The surface this binder covers is a stretch of strands and loops, with the tip of a helix at one edge, on the FAD-binding FR-type domain of XylA, the electron transfer component of xylene/toluene monooxygenase from Pseudomonas putida. The binder is a 92-residue minibinder. Every structure and every shift in binding described here comes from computation, with nothing measured in a laboratory.

Target sequence: PIETSALISKQKRLAHDIVEMEVVPDKQIAFYPGQYADVECAECSAVRSYSFSAPPQPDGSLSFHVRLVPGGVFSGWLFGGDRTGATLTLRAPYGQFGLH

Starting binder sequence: GDDDKYELILKYPNGKIKILDVDKVEFINGMALVRLEHKGKDLLLSVVILKVFSEDFVEIQIWGPTYESEDEVPTQEEFFGVKFAFIRRLKN

In the starting model, binder W63 lies against target F31, Y32, P33 and F52 through P55, while binder L33 and L44 meet target I18. A binder loop carrying E70, V73 and P74 runs across target Y36, the R48 to S51 strand and the helix tip. Each variant is compared with the reference, the best design so far, which at first is the starting binder. Swap positions always refer to the binder.

Q: Q to H at position 61: keep or toss, going by predicted binding?

A: Toss; predicted binding worsens. Both side chains rest against target P33 from this strand position. Elsewhere, binder D71 loses its salt bridge to target R48, and binder P74 its packing against target S51, so the ring may unsettle the fit indirectly.

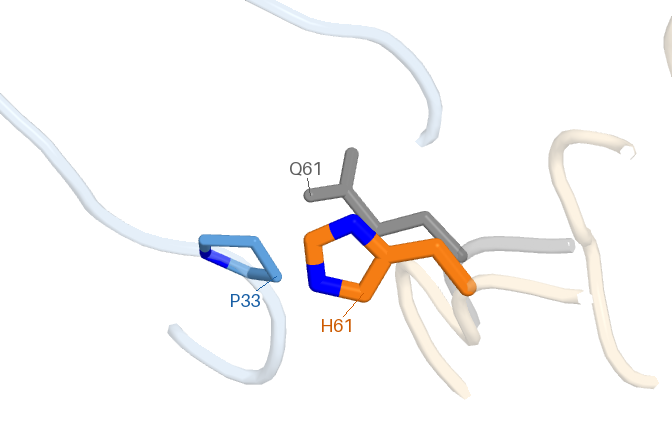
Q to H at position 61 beside target P33, with the old side chain gray, the new one orange and the target's residues blue. Throughout, dashed lines are the polar contacts of just the one model drawn; the description keeps to bonds found in a majority of the models.

Q: Does E to I at position 68 compromise modelled binding relative to the reference?

A: No, it is predicted to match it. Either loop residue only grazes target R67 and V69. The salt bridge from binder D71 to target R48 disappears at no evident cost, suggesting that it is dispensable on its own. E68 stays.

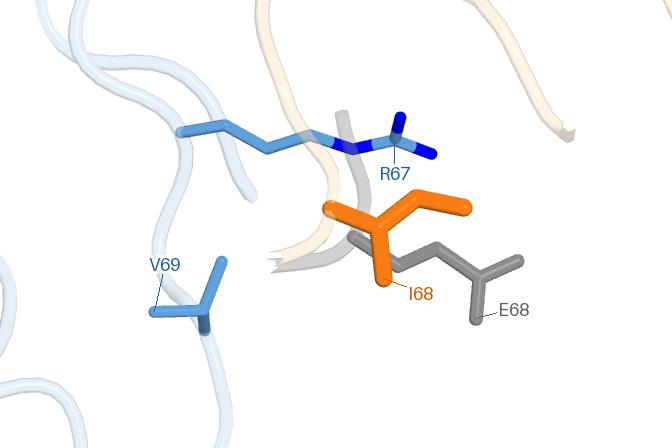
E to I at position 68, with target R67 and V69.

Q: True or false: P to V at position 65 would boost the binder's predicted affinity.

A: True, computed affinity goes up. Proline at this strand position only brushes target S51, whereas valine forms a backbone hydrogen bond with it. Proline lacks an amide hydrogen and restricts the backbone, so valine probably suits pairing with a target strand better. This variant becomes the reference.

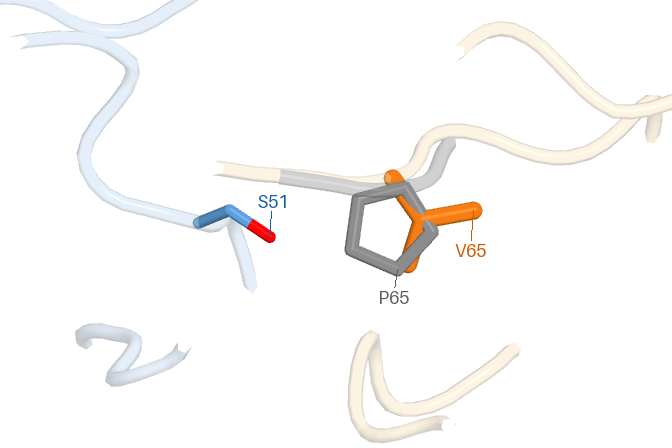
P to V at position 65, with target S51.

Q: Is E to D at position 68 a gain or a loss for predicted binding?

A: Seemingly neither; the prediction is a wash. Aspartate keeps the charge on a shorter side chain and, like glutamate, hardly reaches target R67 and V69. The reference stands.

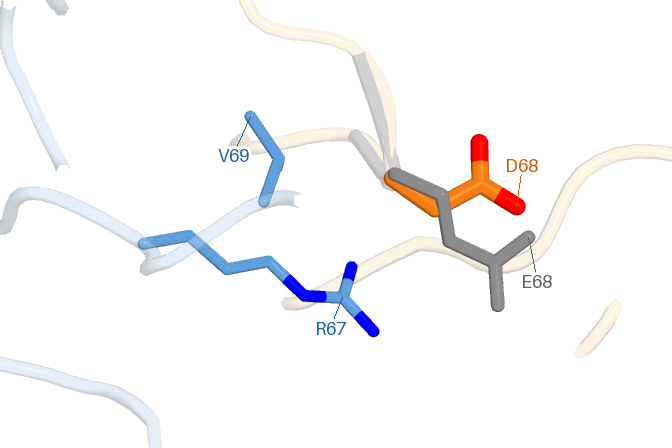
E to D at position 68, with target R67 and V69.

Q: Imagine a binder that differs from the reference only by Q to T at position 61. How would its modelled affinity compare?

A: Predicted affinity is roughly unchanged, and Q61 stays. Threonine meets target P33 as glutamine does, though binder I28 loses contact with target L14. Histidine also reaches P33 yet fares worse, so that contact alone cannot explain which residues are tolerated.

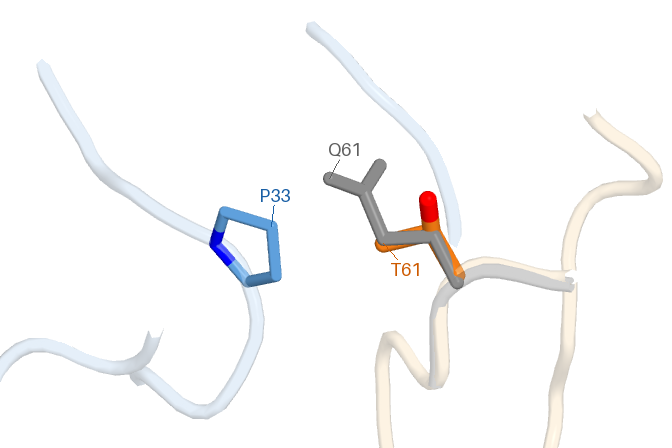
Q to T at position 61, with target P33.

Q: V to W at position 73: keep or toss, as far as modelled binding goes?

A: Toss; binding is predicted to worsen. Tryptophan preserves this loop position's packing against target Y36 and adds a hydrogen bond to it, while binder P74 gains a backbone hydrogen bond to target S51. However, binder D42 loses its backbone hydrogen bond to target R67, and binder D71 its salt bridge to target R48. Accommodating the bulky ring may cost more than the new bonds return.

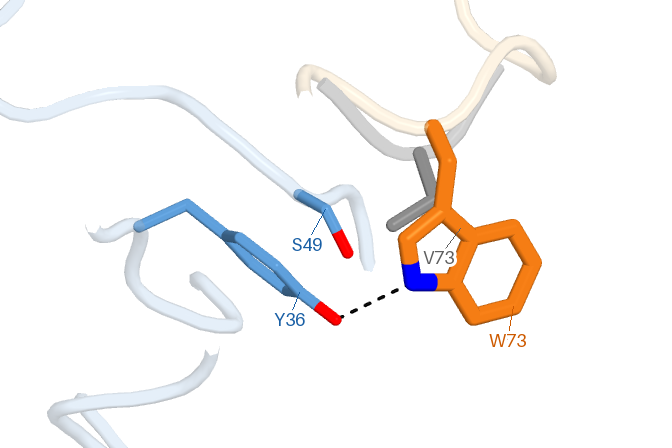
V to W at position 73, with target Y36 and S49.

Q: Is E to L at position 68 expected to compromise binding?

A: Yes, modelled binding suffers, so E68 stays. Leucine settles against target R67, which glutamate only skims, and the bonds from binder D42 to target R67 and binder D71 to target R48 are lost. Since isoleucine is tolerated here, losing the charge is an unlikely cause. Leucine's closer approach may instead disturb target R67.

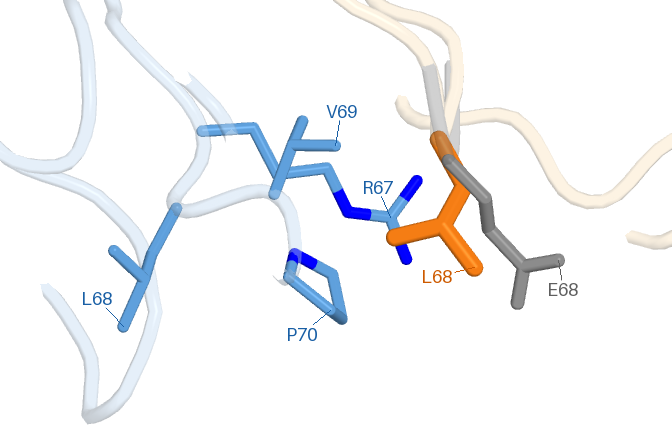
E to L at position 68, with target R67, L68, V69 and P70.

Q: True or false: L to V at position 43 would raise computed affinity.

A: False; predicted affinity stays level. This strand residue has only glancing contact with target R67 at either size. Binder S46 and P74 lose packing against target S53 and S51 respectively, apparently without penalty. The swap is not carried forward.

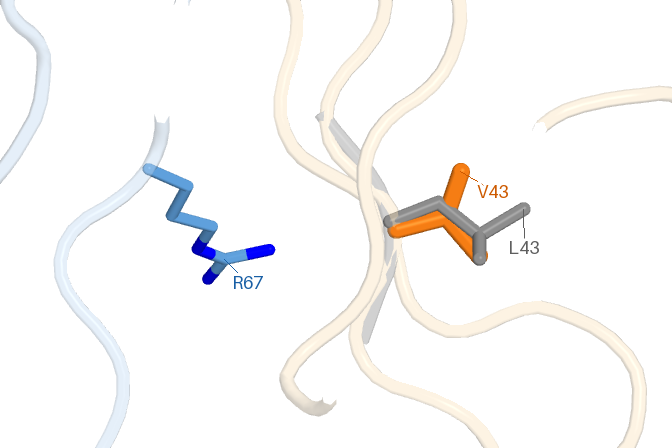
L to V at position 43, with target R67.

Q: Would you call P to A at position 74 a gain or a loss for modelled binding?

A: A loss, by the prediction, so P74 stays. Proline nestles against target Y36, S49, Y50 and S51, while alanine merely grazes target G34 and S51. Binder V73 picks up target S49, but binder V65 loses its hydrogen bond to target S51, binder E70 its contact with target F74, and binder D71 its salt bridge. The proline ring likely both fills this patch and holds the loop in shape.

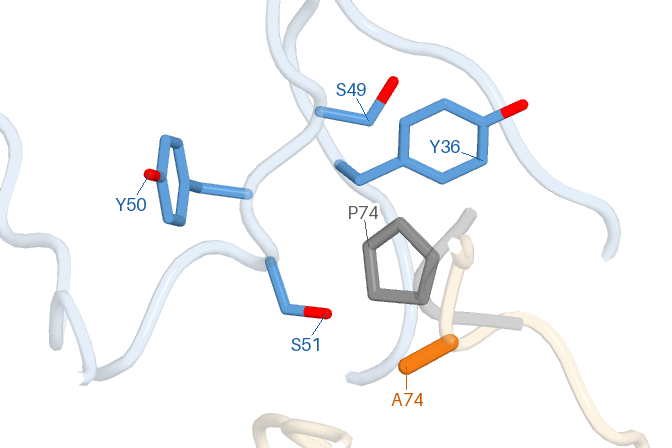
P to A at position 74, with target Y36, S49, Y50 and S51.

Q: Picture the reference with only L to V at position 33. How would its predicted affinity compare?

A: Computed affinity is lower, and L33 stays. Both residues reach target I18 from a binder strand, and the variant even adds packing between binder L44 and target R67 and a backbone hydrogen bond between binder P74 and target S51. The contacts do not explain the drop, though the shorter valine may fill the hydrophobic space less well.

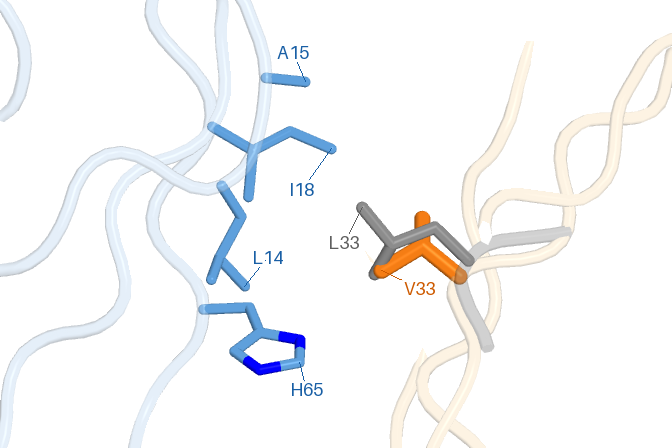
L to V at position 33, with target L14, A15, I18 and H65.

Q: E to T at position 70: keep or toss, judging by computed binding?

A: Toss; predicted binding weakens. Glutamate forms a salt bridge with target R48 and lies against target R48, V69, G72 and F74. It also hydrogen bonds to target S75 and to the backbone of target V73, F74 and S75, as suits a carboxylate facing the free amides at the start of a helix. Threonine, short and neutral, retains only the target V69 contact, and binder D42 loses its hydrogen bond to target R67.

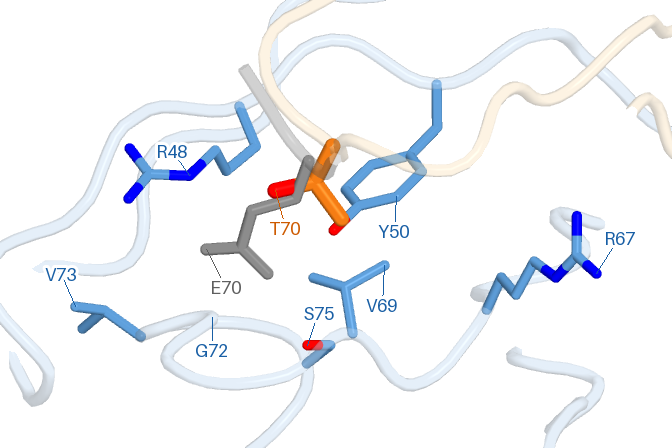
E to T at position 70, with target residues including R48, V69, G72, V73 and S75.

Q: Does K to P at position 83 compromise predicted binding relative to the reference?

A: No, it is a predicted improvement. Lysine in this loop makes no lasting contact with the target, whereas proline rests against target L99. A compact, nonpolar ring suits a leucine neighbor and may also steady the loop. Although binder S46 loses its packing against target S53, this variant, carrying V65 and P83, becomes the reference.

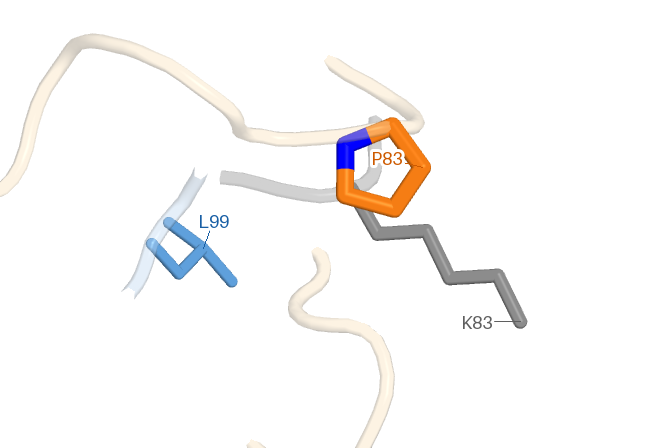
K to P at position 83, with target L99.

Q: True or false: E to P at position 77 would boost modelled affinity.

A: False; computed affinity holds level, and E77 stays. Neither residue engages the target consistently. Set beside position 83, this suggests that adding a loop proline is not enough without a surface for it to meet.

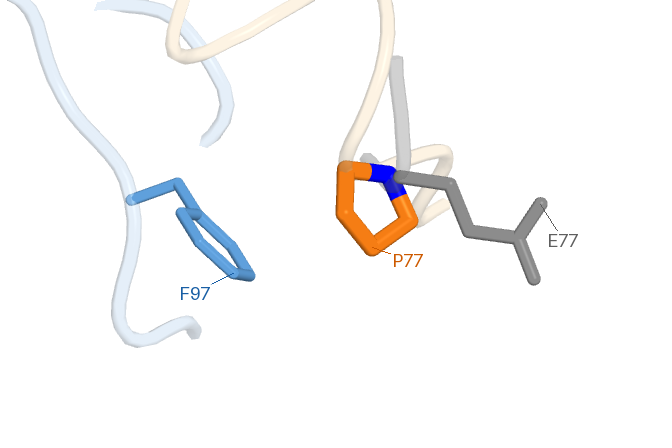
E to P at position 77, with target F97.

Q: In your view, is E to D at position 37 a predicted gain or loss for binding?

A: Seemingly neither; modelled binding is about the same. This strand position has no stable target contact with either acid, so shortening it probably changes little at the interface. The reference is unchanged.

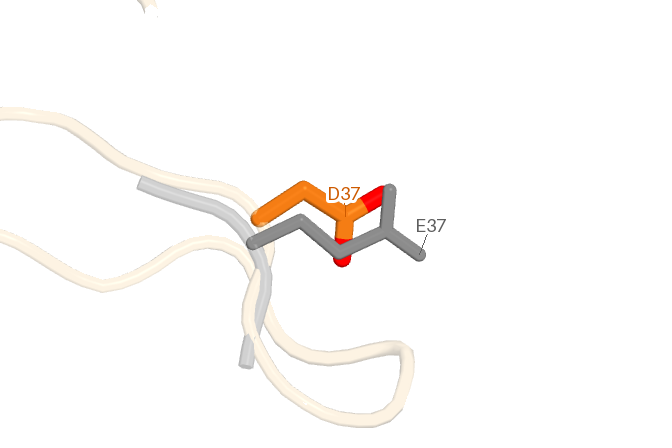
E to D at position 37, with no target residue close enough to be drawn.

Q: Suppose the only difference from the reference is G to N at position 81. How would computed affinity compare?

A: Predicted affinity is comparable, so G81 stays. Glycine in this loop only skirts target G98 and L99, while asparagine makes fuller contact with L99. A polar amide may gain little from lying against a leucine.

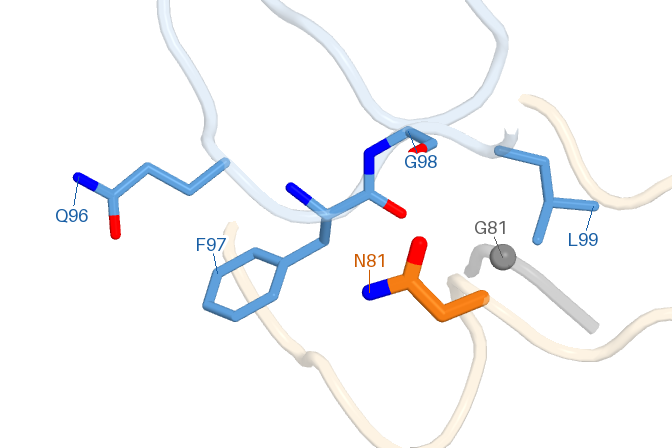
G to N at position 81, with target Q96, F97, G98 and L99.

Q: T to I at position 75: keep or toss, in terms of predicted binding?

A: Either; modelled binding is unaffected, and the reference retains T75. Threonine in this loop has no persistent target contact in the reference, whereas isoleucine leans on target Y36. Aliphatic groups generally suit aromatic rings, but this contact seems to add little.

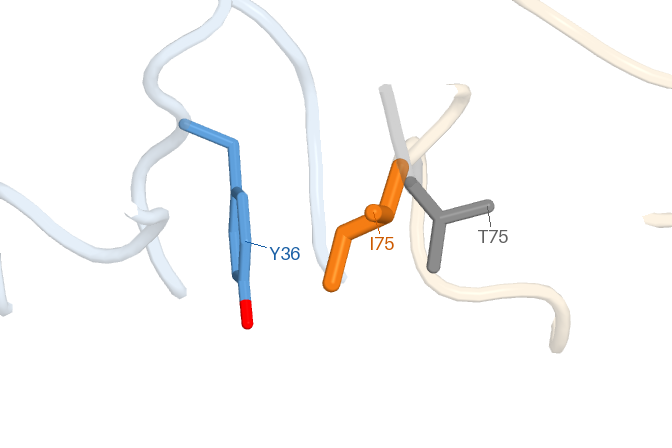
T to I at position 75, with target Y36.

Q: Does E to F at position 70 compromise computed binding?

A: Yes, predicted binding is far worse, and E70 stays. Phenylalanine still touches target R48, V69 and G72, and binder S46 regains target S53, but the salt bridge and every hydrogen bond from this position to the helix tip vanish. Threonine loses these bonds too, so the larger penalty may come from placing a bulky, nonpolar ring at a polar site.

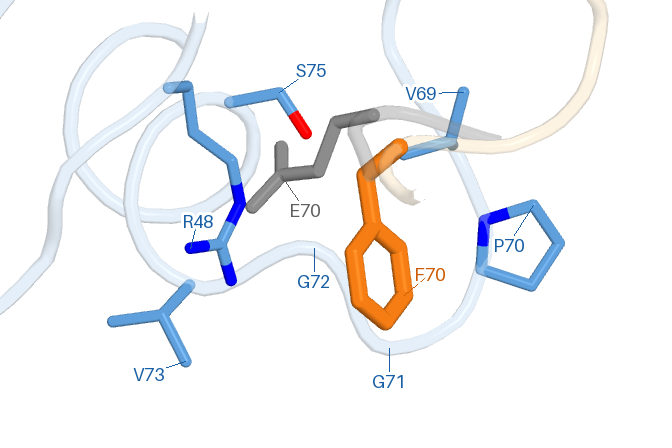
E to F at position 70, with target residues including R48, V69, G72, V73 and S75.

The best design overall carries two swaps, P to V at position 65 and K to P at position 83, and is predicted to bind far better than the starting binder, with a confidently modelled interface.

Final binder sequence: GDDDKYELILKYPNGKIKILDVDKVEFINGMALVRLEHKGKDLLLSVVILKVFSEDFVEIQIWGVTYESEDEVPTQEEFFGVPFAFIRRLKN

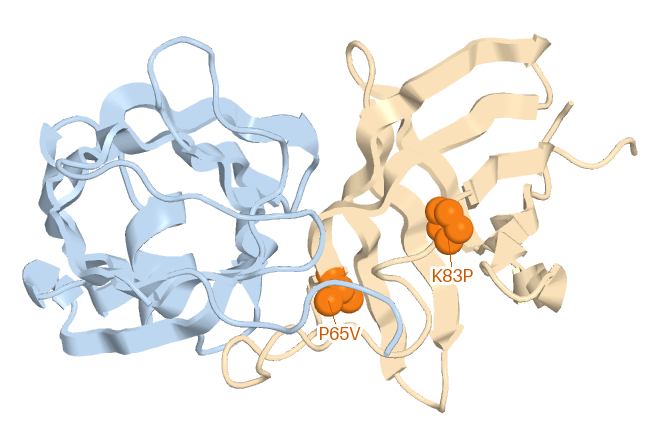
The whole final complex, with the target pale blue, the binder pale orange and the side chains that differ from the start as orange spheres.

Against this target, the predictions favor glutamate at binder position 70 to pair with target R48 and cap the helix, proline at 74 to fit against target Y36 and S49 through S51, and leucine over valine at 33 beside target I18. They also favor a residue such as valine at 65, whose backbone can bond to target S51, and proline at 83 against target L99. Binder W63 supplies broad aromatic packing and a backbone hydrogen bond to target G34, binder R35 pairs with target D17, and binder S46 bonds to target H65, though no variant tests these three.

The predictions disfavor threonine and especially phenylalanine at binder position 70, alanine at 74, tryptophan at 73, leucine at 68 and histidine at 61. The swaps tried at 37, 43, 75, 77 and 81 make little difference. An extra contact does not guarantee a predicted gain, and the favored designs add theirs while keeping the polar network of binder E70 and the packing of binder P74 intact.